# Reading a minibinder interface on a Mut7-C RNAse domain protein

The target is a Mut7-C RNAse domain-containing protein from Gammaproteobacteria, possibly just one domain of it, and the binder is a 63-residue minibinder.

Target sequence: MPQDGIPTGRIVIGEPGAEPRAPFCPVAPLRFLCDEMLNGFAQWLRVAGYDTVVPAPGQPDRQLMAQARDENRWLITADDDLLQFADAPLYVIHLTADSEESRRRELTLRVDLDWCVAPFSRCKTCNTPLERASDWQIAHFHPGAVPADQTTVWACPACRQLFWEGNHVRRMRGVLETMNGWRKPRSD

Starting design: MKVPFDNSSGKLIMEVEYYKEGPVKAEITLYDDNGEVLEKRLATPDEVARIEAIIERLERLNQ

Folding the sequences together gives this model.
Amino acid sequence: MPQDGIPTGRIVIGEPGAEPRAPFCPVAPLRFLCDEMLNGFAQWLRVAGYDTVVPAPGQPDRQLMAQARDENRWLITADDDLLQFADAPLYVIHLTADSEESRRRELTLRVDLDWCVAPFSRCKTCNTPLERASDWQIAHFHPGAVPADQTTVWACPACRQLFWEGNHVRRMRGVLETMNGWRKPRSD
Amino acid sequence: MKVPFDNSSGKLIMEVEYYKEGPVKAEITLYDDNGEVLEKRLATPDEVARIEAIIERLERLNQ
């Protein structure tokens, strides 16, 4: 008999409603590893604040699985080849939608993803956490690029990029808020 | 409680035995293509968190 009345149903990989979900671990943030074909997708996850890695092109599937396991990451892929691994239910998020926007919507619903968890806390290009830009960084990374009226500027120390609340950042915030609106309301 | 995971062909590929109480939270059994046990081990703490999220999802789907 099932104990405590918990369902004994089976999870079938690849069918709607049967896919494994990313865990919400109370002591660890969600971290991702995106398939090389999903670099644009990974950039949006980084803009939202998630630690998201894209591996070098051409890595074998076995190495991708090993990286996901070793680094405690959810491996996001649009290809079903990774479902051949028996432990894929614990590590792989297979997205079946055929466009990047619909894949972002699919992920949002699958894991109740908060696209506004920590916006602009990580570099979209290289995944490095952003820091408050020093005067030296502002003067040397992109001389003259930051408008004189900006009071807060963030820098990526690895790829030497600058960010501030200009039109570009405001537009990206609007996109994040739209995607966050895809989340299902809590019923209670 | 035991949670079986099948591939799309209906073949069992993984089984998780989850314990709500006690020092062991979960055991994982992986199966190869022939249905033979490939690996049997305790879940790591990170894997327990993943398993708990999956179980929570299953409970919502079966309401």
């Amino acid at each position: 008999m099932p104990q405590d009345g918990i369902p004994t149903g089976r999870i079938v990989i690849g069918e709607p409603g049967a896919e494994p979900r990313a865990p919400f671990c109370p002591v660890a943030p969600l971290r991702f590893l995106c398939d090389e074909m999903l670099n644009g997708f990974a950039q949006w996850l980084r803009v939202a604040g998630y630690d998201t890695v894209v591996p070098a092109p051409g890595q074998p599937d076995r190495q991708l699985m090993a990286q996901a396991r070793d680094e405690n990451r959810w491996l996001i892929t649009a290809d079903d080849d990774l479902l051949q691994f028996a432990d894929a239910p614990l590590y792989v998020i297979h997205l079946t939608a055929d466009s990047e926007e619909s894949r972002r919507r699919e992920l949002t619903l699958r894991v109740d993803l908060d696209w506004c968890v920590a916006p602009f806390s990580r570099c979209k290009t290289c995944n490095t956490p952003l820091e408050r830009a020093s005067d030296w960084q502002i003067a040397h990374f992109h001389p003259g690029a930051v408008p004189a009226d900006q009071t807060t500027v963030w820098a990526c120390p690895a790829c030497r990029q600058l960010f501030w609340e200009g039109n570009h950042v405001r537009r990206m915030r609007g996109v994040l808020e739209t995607m966050n609106g895809w989340r299902k309301p809590r019923s209670d | 409680m035991k949670v079986p995971f099948d591939n799309s062909s209906g073949k069992l590929i993984m089984e998780v035995e989850y314990y709500k109480e006690g020092p062991v939270k979960a055991e994982i059994t992986l199966y190869d293509d022939n249905g033979e046990v490939l690996e049997k081990r305790l879940a790591t703490p990170d894997e327990v968190a993943r398993i708990e999220a999956i179980i929570e999802r299953l409970e919502r789907l079966n309401q």

Every structure and binding effect here is inferred by computation, not observed in experiments.

The binder's first strand lies along target residues R10 to I13, pairing backbone to backbone. Its second and third strands rest on target A86, D87, P89 and L90, while its helix meets target N72, W74, L90 and Y91. Each variant mutates the current lead, the best design so far, and is compared with it.

## 1. L30Y

Binder L30, on the third strand, packs against target A86 and D87. How does tyrosine fare here?

Prediction: The variant greatly underperforms in silico, with no reliable pose. The larger ring may not fit against this target loop.

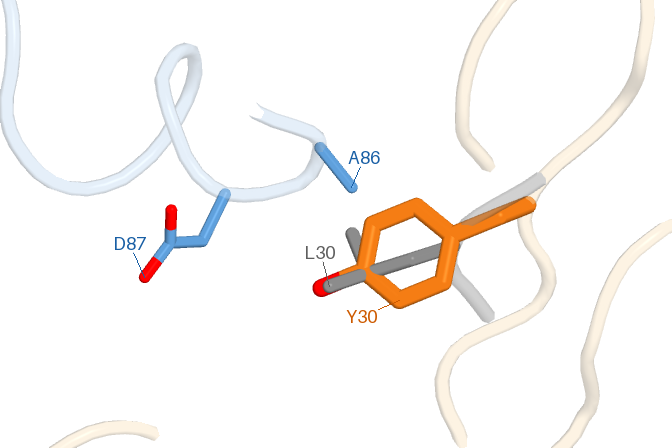
L30Y near target A86 and D87, with the old side chain gray, the new one orange and target residues blue. Each close-up shows one of several predicted models, with close polar atoms joined by dashes; the text counts only contacts that most of the models share.

## 2. M1F/I13L/E47A/A49E

On the binder's strands, M1 touches target I6, and I13 touches target A86 and P89. On its helix, E47 packs against target L90 and Y91 and hydrogen-bonds to Y91, while A49 has no steady contact. What follows when all four change?

Prediction: The variant scores below the current lead and finds no dependable placement. Losing the Y91 hydrogen bond may contribute, but no single mutation can be blamed.

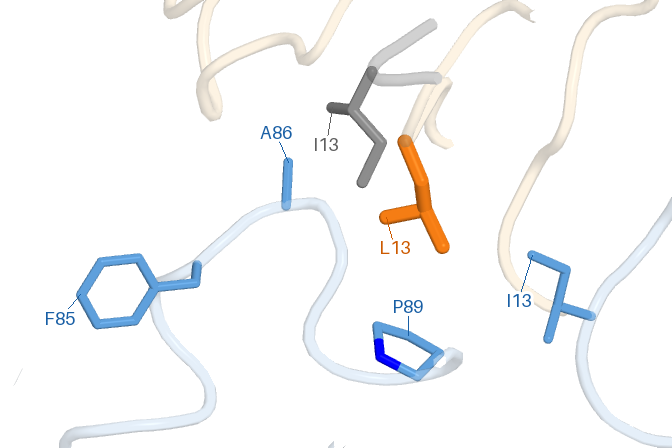
Binder I13L with target I13, F85, A86 and P89.

## 3. R50V

From the helix, binder R50 packs on target W74 and Y91 and hydrogen-bonds to target N72 and the L90 backbone. What does valine do here?

Prediction: A much weaker binder is expected, and its pose is uncertain. Valine is short and has no side-chain hydrogen-bond donor, so it probably cannot replace these contacts.

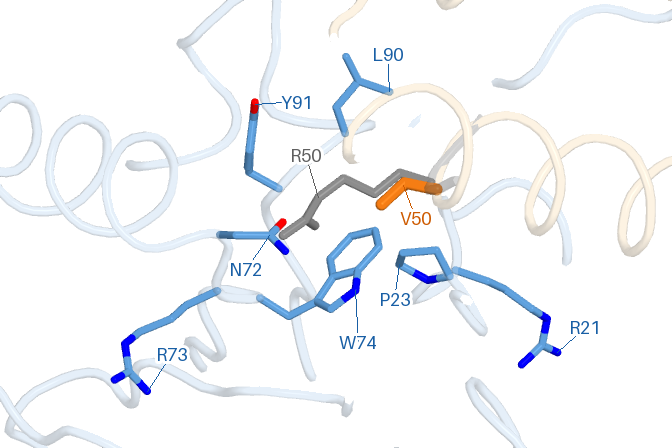
R50V laid onto the earlier design's pose, near target N72, W74, L90 and Y91.

## 4. D6T/M14K/D46E/R50E

Binder D6 forms a salt bridge with target R10 and backbone bonds with target I11 and I13. Binder M14 packs on target D87, P89 and L90, D46 touches target N72, and R50 bonds to target N72 and L90. How does this combination compare?

Prediction: The modelled interface deteriorates sharply, leaving no trustworthy pose. Glutamate at 50 cannot donate a hydrogen bond to the L90 backbone, and lysine at 14 brings charge to a largely nonpolar patch, but their effects cannot be separated from the others.

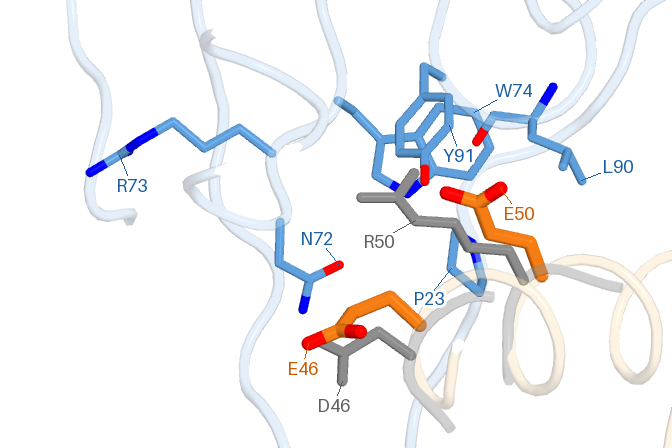
R50E and D46E laid onto the earlier design's pose, near target N72, W74, L90 and Y91.

## 5. N62V

Binder N62, at the helix's end, touches target P7. Does valine make a difference?

Prediction: The variant scores about level with the current lead. The pose shifts, V62 has no steady contact, and binder M1 leaves target I6. These peripheral contacts appear dispensable.

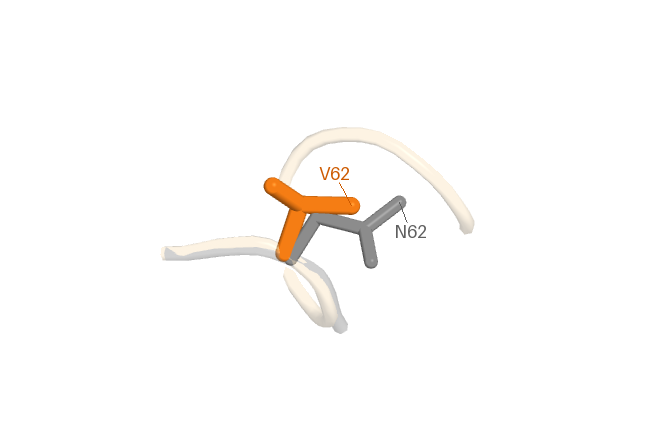
N62V with the old binder laid onto the new pose and no target residue close enough to draw.

## 6. R50K

Binder R50 spans target N72, W74, Y91 and the L90 backbone. What happens with lysine?

Prediction: The variant strongly outperforms in silico and becomes the current lead. K50 packs on target W74 and L90 and keeps the L90 backbone hydrogen bond, giving up N72 and Y91. Binder S8 gains a backbone bond with target I13. Lysine retains reach and positive charge, and its smaller tip may fit more easily.

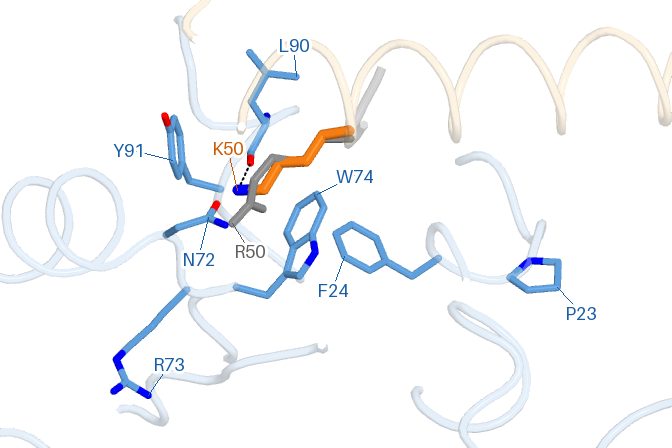
R50K among target N72, W74, L90 and Y91.

## 7. P4R

In the first strand, binder P4 packs on target R10 and makes a backbone bond with target I11. How does arginine compare?

Prediction: The computed effect is roughly neutral, so the current lead stays. The pose shifts, R4 only grazes those residues, and binder S8 loses its bond with target I13. The contacts don't explain why these losses cost so little.

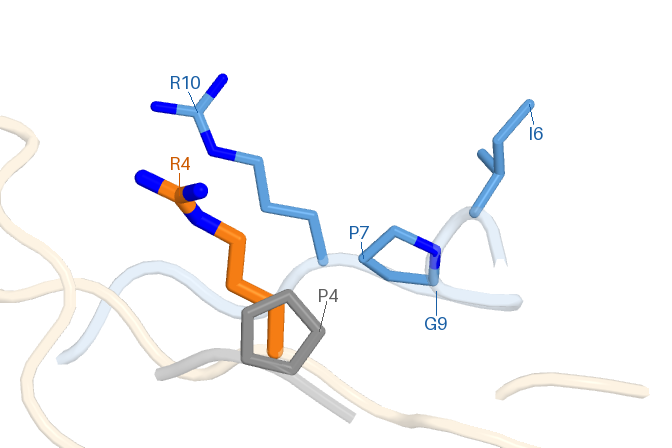
P4R near target I6, P7, G9 and R10.

## 8. R57Y

In the current lead, binder R57 sits on the helix without a steady target contact. What does tyrosine bring?

Prediction: The mutation is computed to be unfavorable. Y57 packs on target P23 and C25, but the binder adopts a different pose, perhaps trading a better overall fit for this local contact.

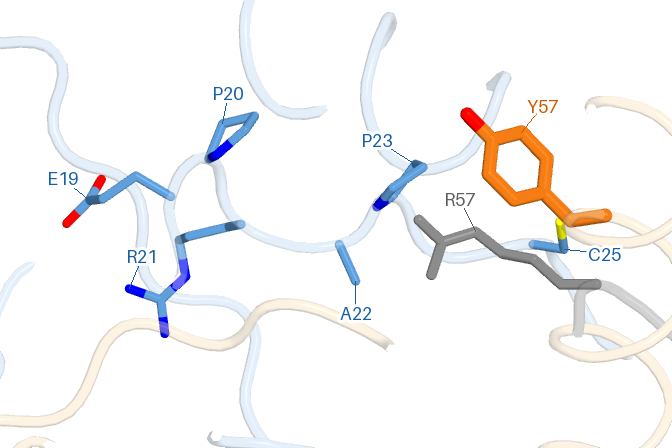
R57Y near target R21, P23 and C25.

## 9. L12W

Binder L12 lies in a loop and only brushes target R10. How does tryptophan fare?

Prediction: The variant scores far below the current lead. In a different pose, W12 packs on target Q84, F85, A86 and P89 and hydrogen-bonds to the Q84 backbone. The large ring seems to find these partners at the expense of the previous arrangement.

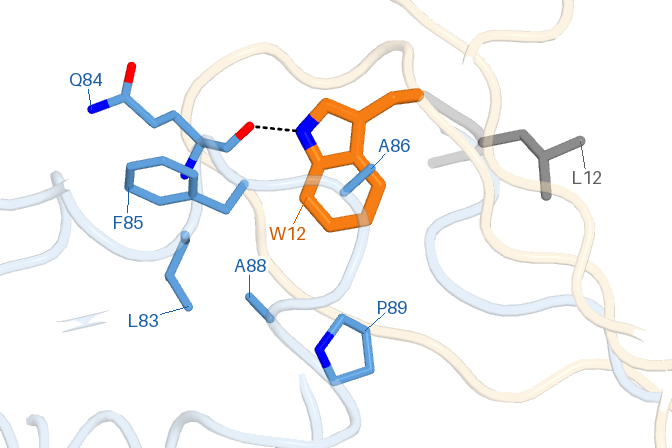
L12W with the old binder laid onto the new pose, near target Q84, F85, A86 and P89.

## 10. Y31V

Binder Y31, on the third strand, makes slight contact with target A86. What follows from valine?

Prediction: A far weaker binder is expected. The pose changes and V31 has no steady target contact. So slight a lost contact hardly explains this; Y31 may support the binder's own fold.

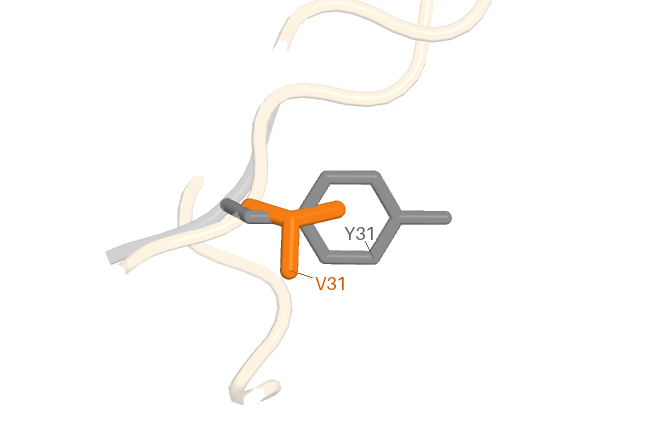
Y31V with the old binder laid onto the new pose and no target residue close enough to draw.

## 11. D6M

Binder D6 packs against target R10, forms a salt bridge with it, and pairs its backbone with target I11 and I13. What does methionine do to this strand?

Prediction: The modelled interface improves, and D6M joins the current lead. The pose shifts: M6 makes a backbone bond with target V12 and packs on target V12, G14 and P16. Binder P4 moves from target R10 and I11 to G14, binder S8 switches its backbone bond from target I13 to R10, and binder F5 gains target I13. The strands pair in a new register, which apparently outweighs the lost salt bridge.

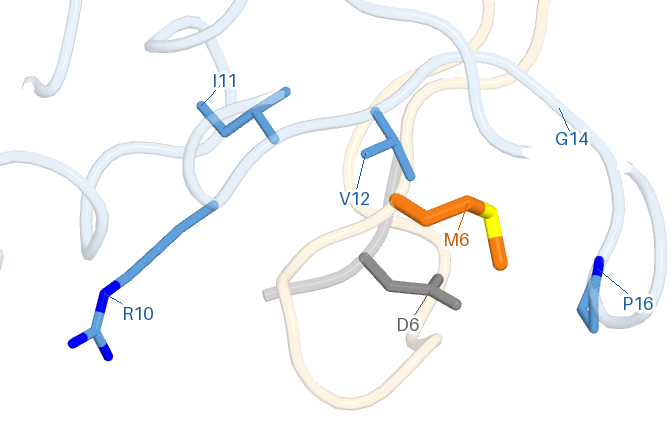
D6M with target R10, I11, V12, G14 and P16.

## 12. P4A

Binder P4 now packs on target G14 and shares a backbone bond with it. Does alanine change matters?

Prediction: The variant performs about equally in silico and is not kept. A4 touches target P16 instead, and binder R57 gains target C25. Proline's ring seems unnecessary here.

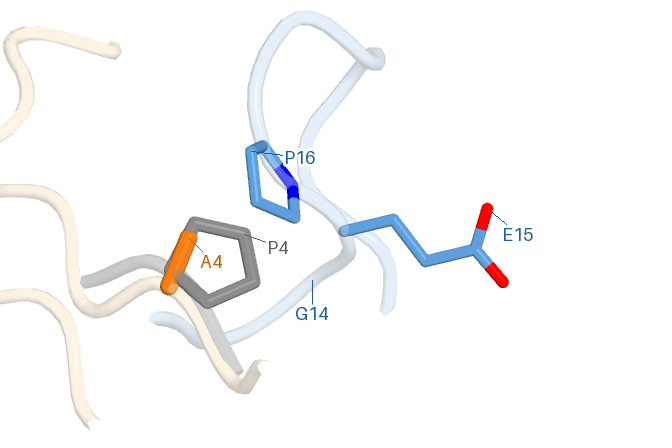
P4A near target G14, E15 and P16.

## 13. K50A

Binder K50 packs on target W74 and hydrogen-bonds to the target's L90 backbone. How does alanine compare?

Prediction: The mutation is computed to be strongly unfavorable, and no convincing pose emerges. Together with R50V, this suggests that the site needs a long side chain able to donate a hydrogen bond.

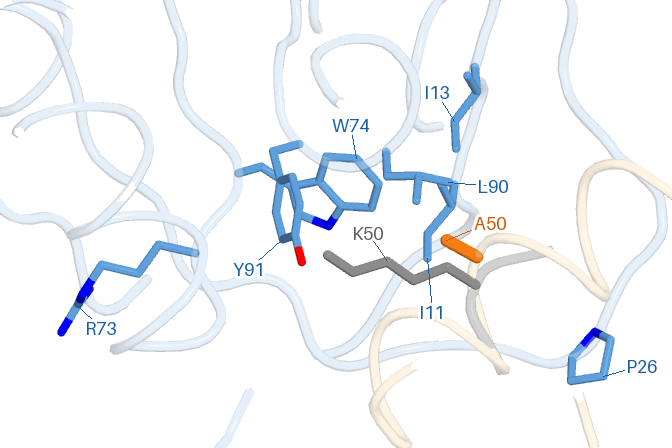
K50A near target W74, L90 and Y91.

## 14. M6Q

Binder M6 pairs with the backbone of target V12 and packs on target V12, G14 and P16. What happens with glutamine?

Prediction: The modelled interface holds about steady, and M6 stays. Q6 keeps both kinds of V12 contact and hydrogen-bonds to the backbones of target G14 and E15. Binder P4 gains target E15, and binder R57 gains target C25. A long, uncharged side chain appears to suffice, whether polar or not.

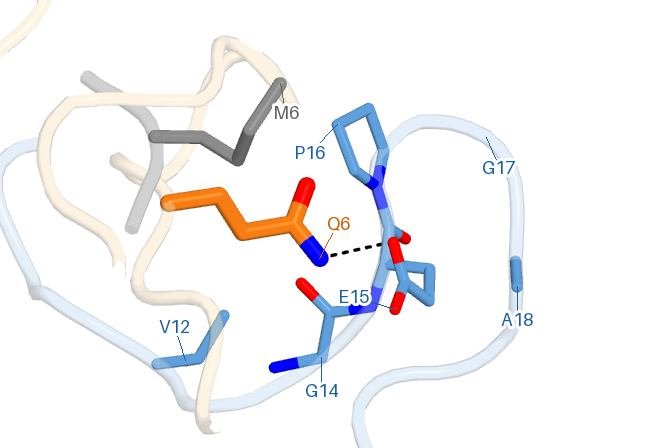
M6Q with target V12, G14, E15 and P16.

## 15. E47D

Binder E47 packs on target L90 and Y91 and hydrogen-bonds to Y91. How does aspartate fare?

Prediction: The variant underperforms heavily in silico, without a credible pose. The charge is unchanged, so reach is the likely issue: one methylene fewer may compromise both packing and hydrogen bonding.

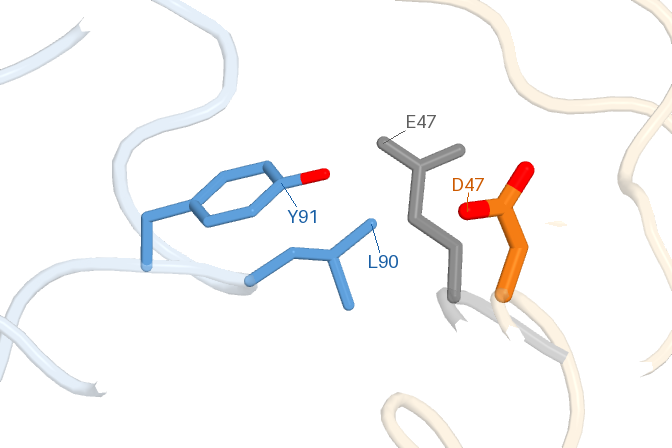
E47D laid onto the earlier design's pose, beside target L90 and Y91.

## 16. I54V

From the helix, binder I54 packs against target F24. What is the effect of valine?

Prediction: A weaker binder is expected. V54 has no steady target contact, suggesting that isoleucine's extra carbon is needed to reach the aromatic ring.

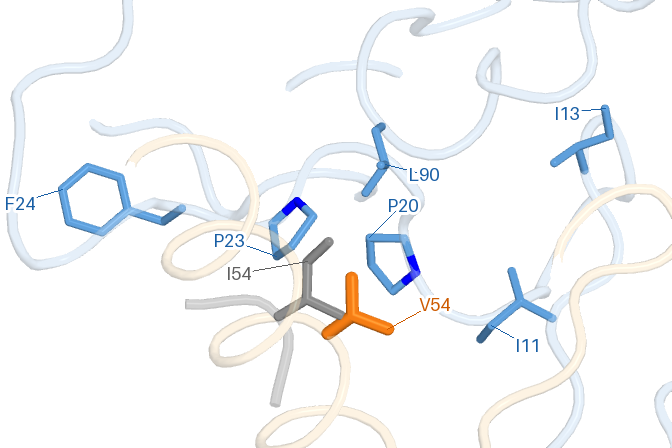
I54V near target I11, I13, F24 and L90.

## 17. P4R/S8T/I13M/A53K

Binder P4 and S8 pack on, and make backbone bonds with, target G14 and R10 respectively. Binder I13 touches target P89, and A53 on the helix has no steady contact. How do these mutations fare together?

Prediction: The variant scores above the current lead and replaces it. R4 keeps the G14 backbone bond and forms a salt bridge with target E15, while T8 and M13 preserve their predecessors' contacts. K53 packs on target V27 and A28, binder K50 gains target V27, and binder R57 gains target C25.

P4R was neutral before the strand shifted, and E15 may now give it a suitable partner. Broader helix packing could also help, but no mutation is isolated.

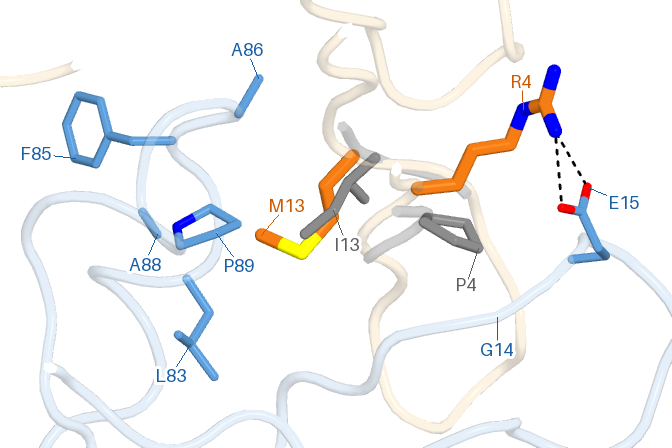
Binder P4R and I13M with target G14, E15, A86 and P89.

## 18. L61F

Binder L61, late in the helix, only skims target A22. What does phenylalanine do?

Prediction: Expected binding is about unchanged, so L61 stays. F61 packs on target A22 and P23, but extra contact at this edge seems to add little.

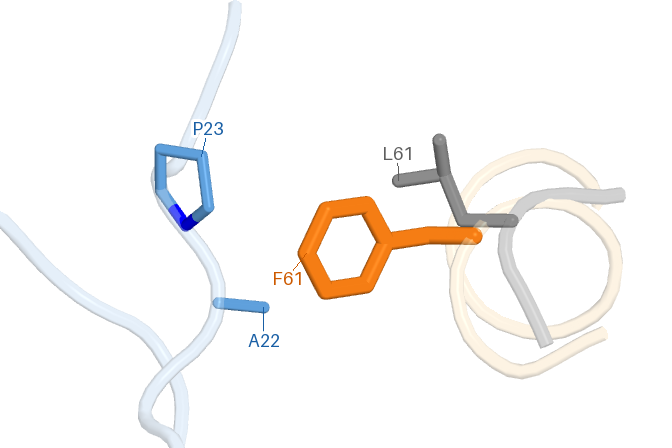
L61F beside target A22 and P23.

## The resulting design

The best design overall is variant 17, which carries P4R/D6M/S8T/I13M/R50K/A53K. It scores far above the start, and its interface is predicted with confidence.

Final design: MKVRFMNTSGKLMMEVEYYKEGPVKAEITLYDDNGEVLEKRLATPDEVAKIEKIIERLERLNQ

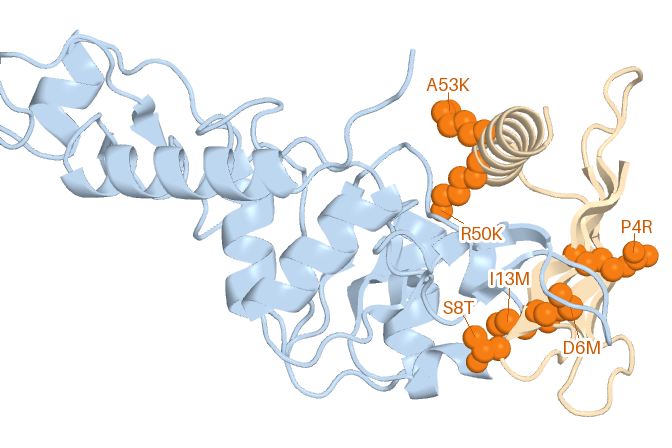
The whole final complex, with the target pale blue, the binder pale orange and side chains that differ from the start as orange spheres.

## What this target wants

The predictions favor a helix anchored at target W74, L90 and Y91. Binder position 50 does best with lysine, which packs on W74 and bonds to the L90 backbone, and position 47 needs glutamate's reach to Y91. Isoleucine at 54 meets target F24, and K53 extends the contact to target V27 and A28, though its own contribution is untested.

They also favor a first strand paired with target R10, V12 and G14, with methionine or glutamine at binder position 6. Position 4 is tolerant, and arginine there can pair with target E15. Nonpolar binder residues F5, M13, M14 and L30 cover the target surface around A86, P89 and L90.

The computed results argue against shortening binder positions 47, 50 or 54, replacing Y31 with valine, or introducing the large aromatics tried at 12, 30 and 57. Added contacts look useful only when the whole binder remains well seated.